# Designing a minibinder for YhbY

The target is the ribosome assembly RNA-binding protein YhbY from Erysipelothrix sp.

Target sequence: MILNNQQKKFLKSLGHELRAVVMVGKDGVNPALILNLKQALNAHELVKVSMLNTSPITVNEAAIELASETKSEVVSKVGRVIVLYKQSEKKLIQLPK

Starting binder sequence: SSEEDDEEISSLIDRLQNLKVEAKEKGIDVDRAESYLENAKAMVEPYIENPEEGESSSELISILRFIEEKLEKILQ

Predicted structure:
Amino acid sequence: MILNNQQKKFLKSLGHELRAVVMVGKDGVNPALILNLKQALNAHELVKVSMLNTSPITVNEAAIELASETKSEVVSKVGRVIVLYKQSEKKLIQLPK
Amino acid sequence: SSEEDDEEISSLIDRLQNLKVEAKEKGIDVDRAESYLENAKAMVEPYIENPEEGESSSELISILRFIEEKLEKILQ
Repeated sequence: MILNNQQKKFLKSLGHELRAVVMVGKDGVNPALILNLKQALNAHELVKVSMLNTSPITVNEAAIELASETKSEVVSKVGRVIVLYKQSEKKLIQLPK
Repeated sequence: SSEEDDEEISSLIDRLQNLKVEAKEKGIDVDRAESYLENAKAMVEPYIENPEEGESSSELISILRFIEEKLEKILQ
């Protein structure tokens, strides 16, 4: 799915209010974390991920790996916080045109 | 950015494309390889169009090398 600039700005604003529900810690990005993230994206479409200071990879590396492995889009990457978006069949989030 | 960095970025994209082709030929995790390559291209495109904005060439090279390592491991 291709997001236009207005849609990205909308998702960034929604993402600002989210609490992180997925954490990248000492085990980095691993299959269990990817499965949990896929489930969260399917349930909520917009998911905030936090990098713990024990993470062996950088926020840039994590963002690319998480987005690539889940086929989601990076909506925001600020400090150690990543916000990912993937539209589900339910289309829970209504994107502006 | 330097001409050397631009050449390295181009070389990295070529190598990532070859790894995706290898994944396709072997029938190994083709969807994952394609997803990494798409993200790599999406990062390079803005740099080519406006290199003073966003990621520096050295940061981009570092991320592209990270992607290359992931694809190589996928194909092992």

All structures and binding changes here come from a computational model assessing predicted interfaces, and none is measured.

## Helix 2 and the target's acidic face

The first candidate makes the replacement R32E in the starting binder, where R32 forms a salt bridge with target E69. Is it predicted to strengthen or weaken binding? To weaken it greatly, leaving no reliable bound arrangement. Reversing the charge probably turns attraction into repulsion. The starting binder remains the reference, the best design so far, on which each candidate is built.

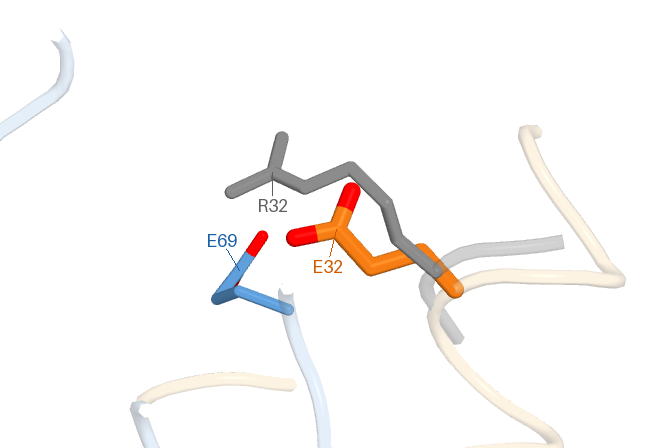
R32E is shown beside target E69, with the old side chain gray, the new one orange and target residues blue. These views use one predicted model apiece and draw its polar contacts as dashes; only those that persist from model to model count as bonds in the text.

Binder Y36 rests against target E65, S68 and E69 and hydrogen-bonds to E69. Binder N39 hydrogen-bonds to target S68, and binder K70 packs and pairs with target E65. Does Y36K+N39Y+K70Y make the modelled association less stable? Yes, far less, and the complex cannot be placed with confidence. Losing the aromatic ring at 36 or the charge at 70 could matter, but the effects cannot be separated.

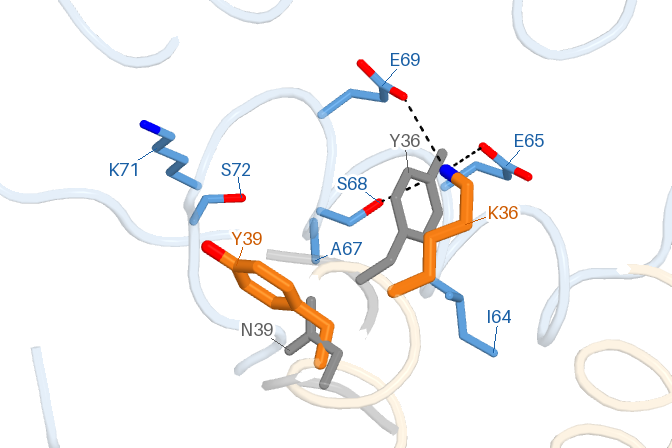
Y36K and N39Y are shown near target E65, S68, E69 and K71.

## Helices 2 and 3 and the loop between them

Binder F66, in helix 3, lies against target E61 and E65. What is the net predicted effect of F66K? A net loss in binding. The lysine packs on E61 and forms a salt bridge with it, but no longer reaches E65, and binder Y36 and K70 also stop packing there. The new charge pair apparently cannot make up for the ring's broad surface.

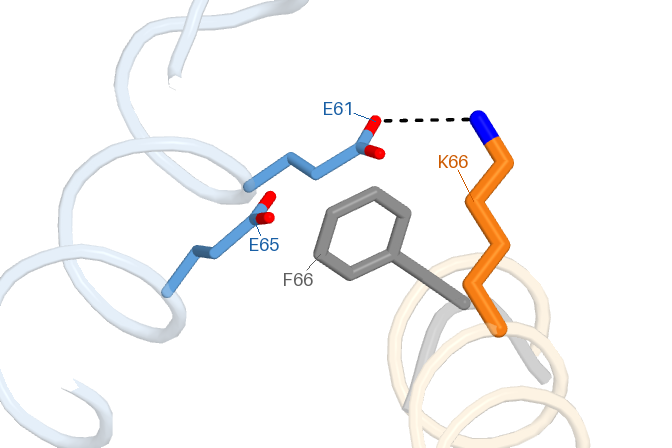
F66K is shown with target E61 and E65.

Binder Y36 and F66 both cover target E65, while binder E55, in the loop, forms a salt bridge with target K77. What is the computed binding outcome of Y36E+E55Q+F66Y? A large reduction, with no dependable docking. E36 would bring negative charge toward the target's glutamates and Q55 would give up a charge pair, though no single replacement can be blamed.

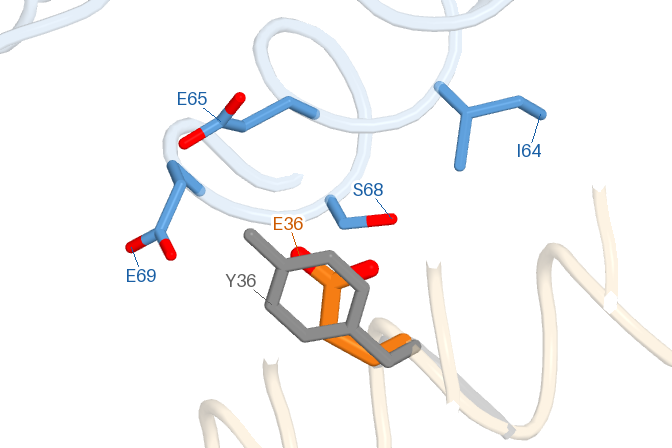
Y36E is overlaid on the earlier design's pose, near target I64, E65, S68 and E69.

Suppose the reference acquires N39I, at the helix 2 asparagine that hydrogen-bonds to target S68. Which way would predicted binding move? Sharply downward. The isoleucine packs against target A67 and S68, but the salt bridges from binder D31 to target K71 and binder R32 to target E69 disappear. So does the hydrogen bond from binder S35 to the target S68 backbone. A stiff, branched side chain here may push helix 2 out of position.

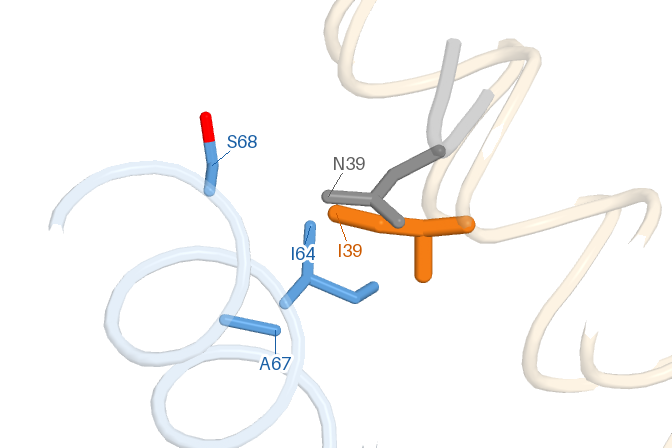
N39I is shown with target I64, A67 and S68.

Is F66S, which replaces the ring over target E61 and E65, predicted to strengthen or weaken binding? To weaken it greatly. Serine hydrogen-bonds to E61 but is probably too small to cover the same surface.

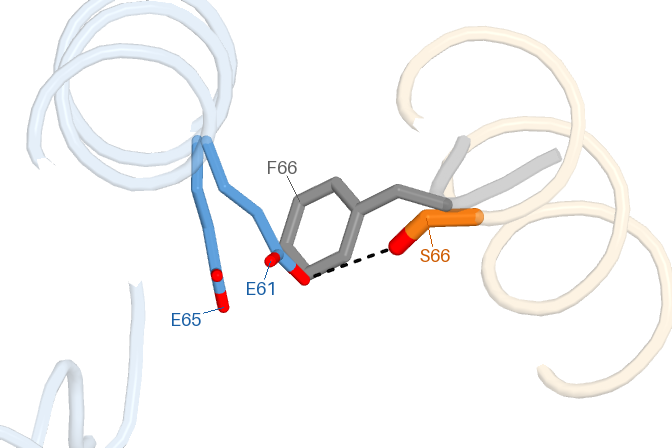
F66S is shown with target E61 and E65.

Binder E52, in the loop, has no lasting contact with the target. Does E52G make the modelled association less stable? No, stability is about the same. Glycine makes no steady contact either, so this side chain seems to contribute little. The reference keeps E52.

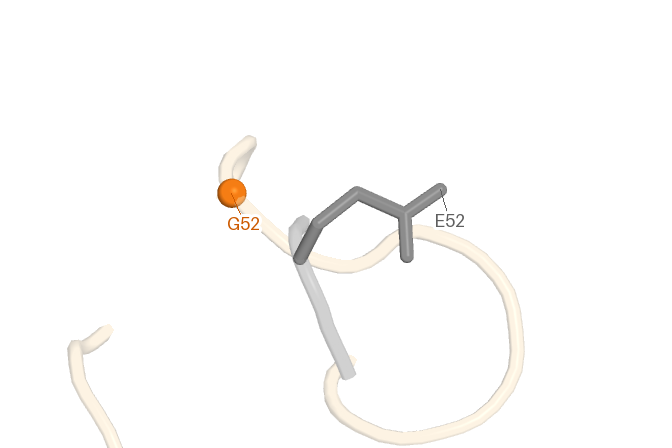
E52G is shown, with no target residue close enough to draw.

What is the net predicted effect of F66N, again at the ring against target E61 and E65? A large net loss. Like serine, asparagine hydrogen-bonds to E61 without packing on either glutamate. Lysine does less harm than both, perhaps because its long chain keeps some packing and adds a complementary charge.

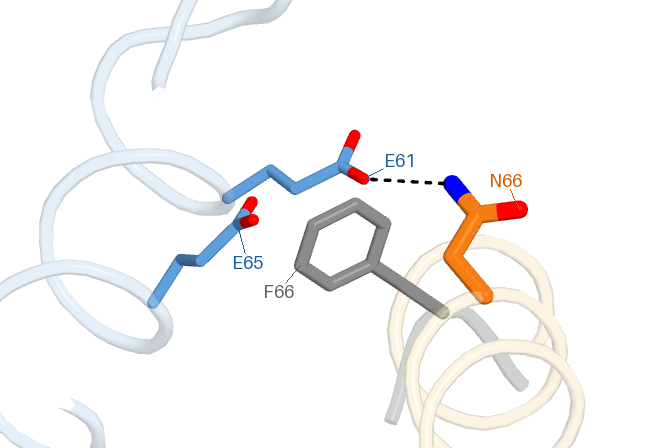
F66N is shown with target E61 and E65.

## Around target I64, A67 and S68

Binder I67, in helix 3, packs against target I64. What is the computed binding outcome of I67L? A reduction. Leucine has no steady target contact, and the salt bridge between binder E55 and target K77 is lost. It matches isoleucine in size but branches farther from the backbone, so shape may be the issue.

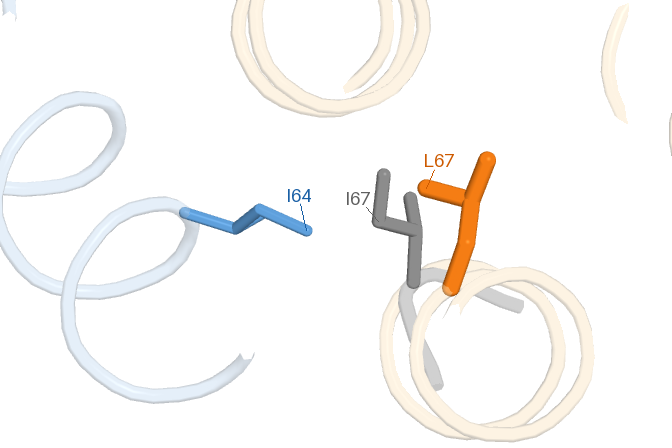
I67L is shown with target I64.

If the reference instead acquires I67T at that contact with target I64, which way would predicted binding move? Upward, and this candidate becomes the reference. Threonine only grazes I64, while binder N39 trades its hydrogen bond to target S68 for packing on target A67. The contacts do not clearly explain the gain. Possibly a smaller side chain with isoleucine's branching lets the helices settle better.

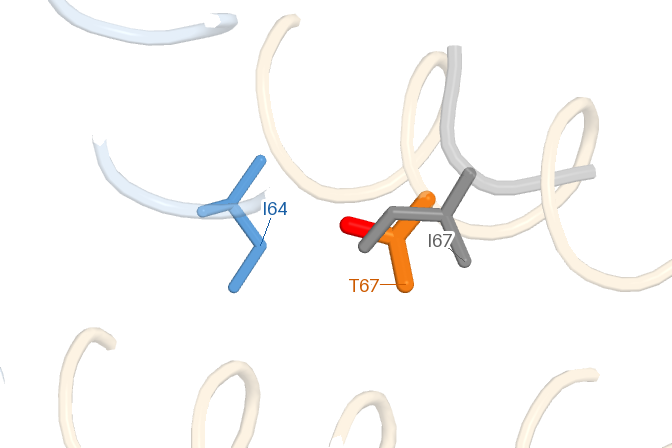
I67T is shown with target I64.

Binder N39 now rests on target A67. Is N39K predicted to strengthen or weaken binding? To strengthen it, and K39 is carried forward alongside T67. The lysine lies along target A67, S68 and K71, hydrogen-bonds to the target S72 backbone and forms a salt bridge with target E73. Unlike isoleucine, it offers both a flexible stem for packing and a charged tip, which likely explains the gain.

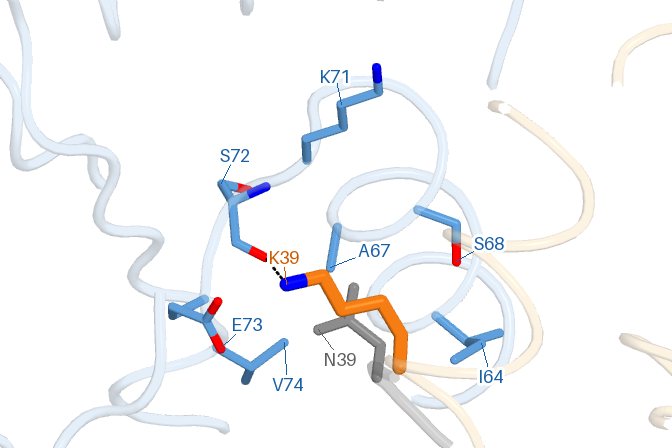
N39K is shown with target A67, S68, K71, S72 and E73.

Binder K39 reaches target S72 and E73, binder M43 packs on target A63 and I64, and binder I63 on target N60 and I64. Does K39E+M43I+I63Y make the modelled association less stable? Yes, much less, and no credible complex emerges. E39 would be expected to repel target E73, but the reshaped side chains beside I64 may also contribute.

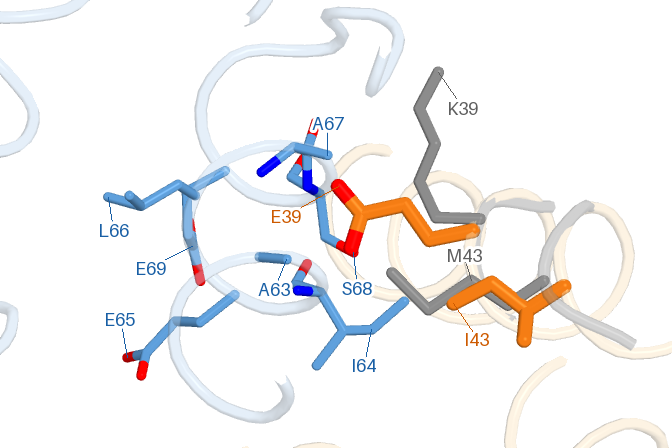
K39E and M43I are overlaid on the earlier design's pose, near target A63, I64, A67 and S68.

Binder M43 contacts target A63 and I64, binder F66 now covers target E61, I64 and E65, and binder T67 brushes I64. What is the net predicted effect of M43L+F66E+T67A? A large net loss, with the binder's placement uncertain. An acid between target glutamates is a plausible cause, in keeping with the other results at 66, but this candidate does not isolate it.

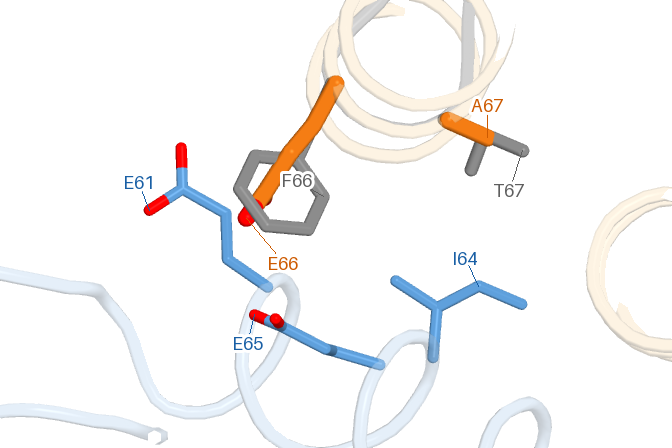
F66E and T67A are overlaid on the earlier design's pose, near target E61, I64 and E65.

Binder S35 sits against target S68 and hydrogen-bonds to its backbone. What is the computed binding outcome of S35D? A large reduction. Aspartate still touches S68 and gains a salt bridge with target K71, but the backbone hydrogen bond is gone. The site probably suits a small hydrogen-bond donor, a role that charged aspartate cannot fill.

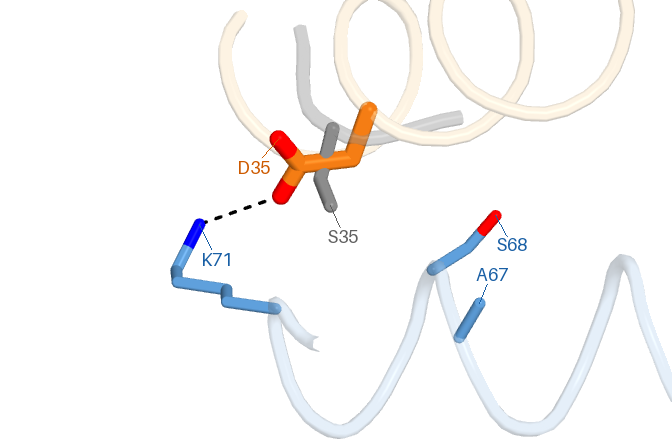
S35D is shown with target A67, S68 and K71.

## The rim near target N60

Binder I13, in helix 1, and S57, in helix 3, make no steady target contact, and binder E59 only skims target N60. If the reference acquires I13M+S57A+E59D, which way would predicted binding move? Upward, and all three replacements are kept. M13 and A57 still have no steady contact and D59 still skims N60, so the contacts do not explain the gain. An effect on the binder's own fold is possible, but no one replacement can take the credit.

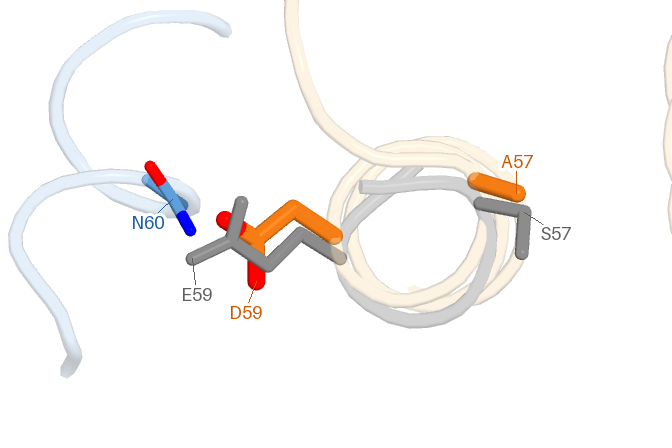
E59D and S57A are shown with target N60.

Is D59S, at the aspartate that lightly touches target N60, predicted to strengthen or weaken binding? Neither; it stays about the same. Serine adds a hydrogen bond to N60, which at this edge may be worth little more than a bond to water. The reference keeps D59.

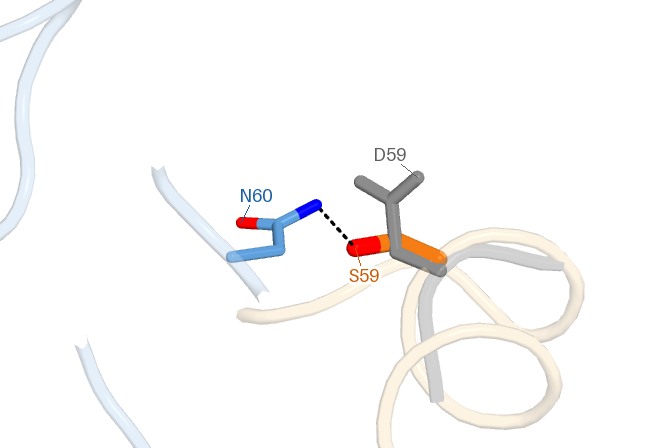
D59S is shown with target N60.

## What the target wants

The best design overall carries I13M+N39K+S57A+E59D+I67T. It is predicted to bind far better than the starting binder, with a confidently modelled interface.

Final binder sequence: SSEEDDEEISSLMDRLQNLKVEAKEKGIDVDRAESYLEKAKAMVEPYIENPEEGESASDLISILRFTEEKLEKILQ

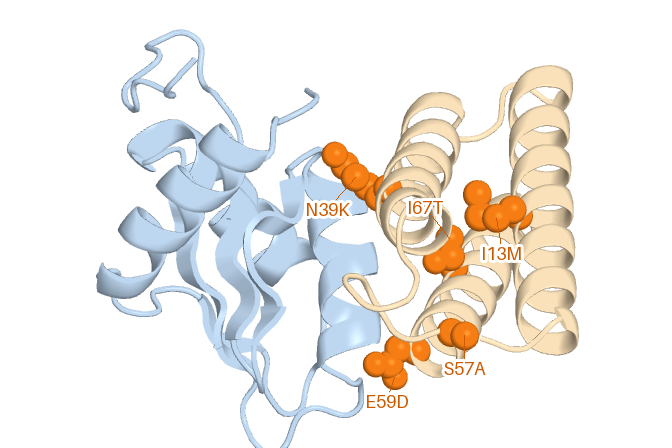
The final complex is shown with the target pale blue, the binder pale orange and the side chains that differ from the start as orange spheres.

The predictions favor a binder whose helices 2 and 3 cover the target helix from N60 to E69 and meet its acidic residues with positive charge. Binder R32 pairs with target E69, and a long, flexible lysine at 39 reaches target S72 and E73. Position 66 favors a large hydrophobic ring over target E61, I64 and E65. Position 35 favors a small donor for the target S68 backbone, and 67 prefers threonine to isoleucine or leucine.

The final model also has binder Y36 over target E65, S68 and E69, and binder M43 and I63 against target I64. Salt bridges join binder K70, D31 and E55 to target E65, K71 and K77, respectively. None of these binder residues is replaced alone, so their individual worth is uncertain. Binder positions 52 and 59 tolerate the replacements tried.

The predictions argue against acids at binder positions 32 and 35, isoleucine at 39, and lysine or short polar side chains at 66. A new hydrogen bond or salt bridge is not enough when it costs broad packing or an existing backbone contact.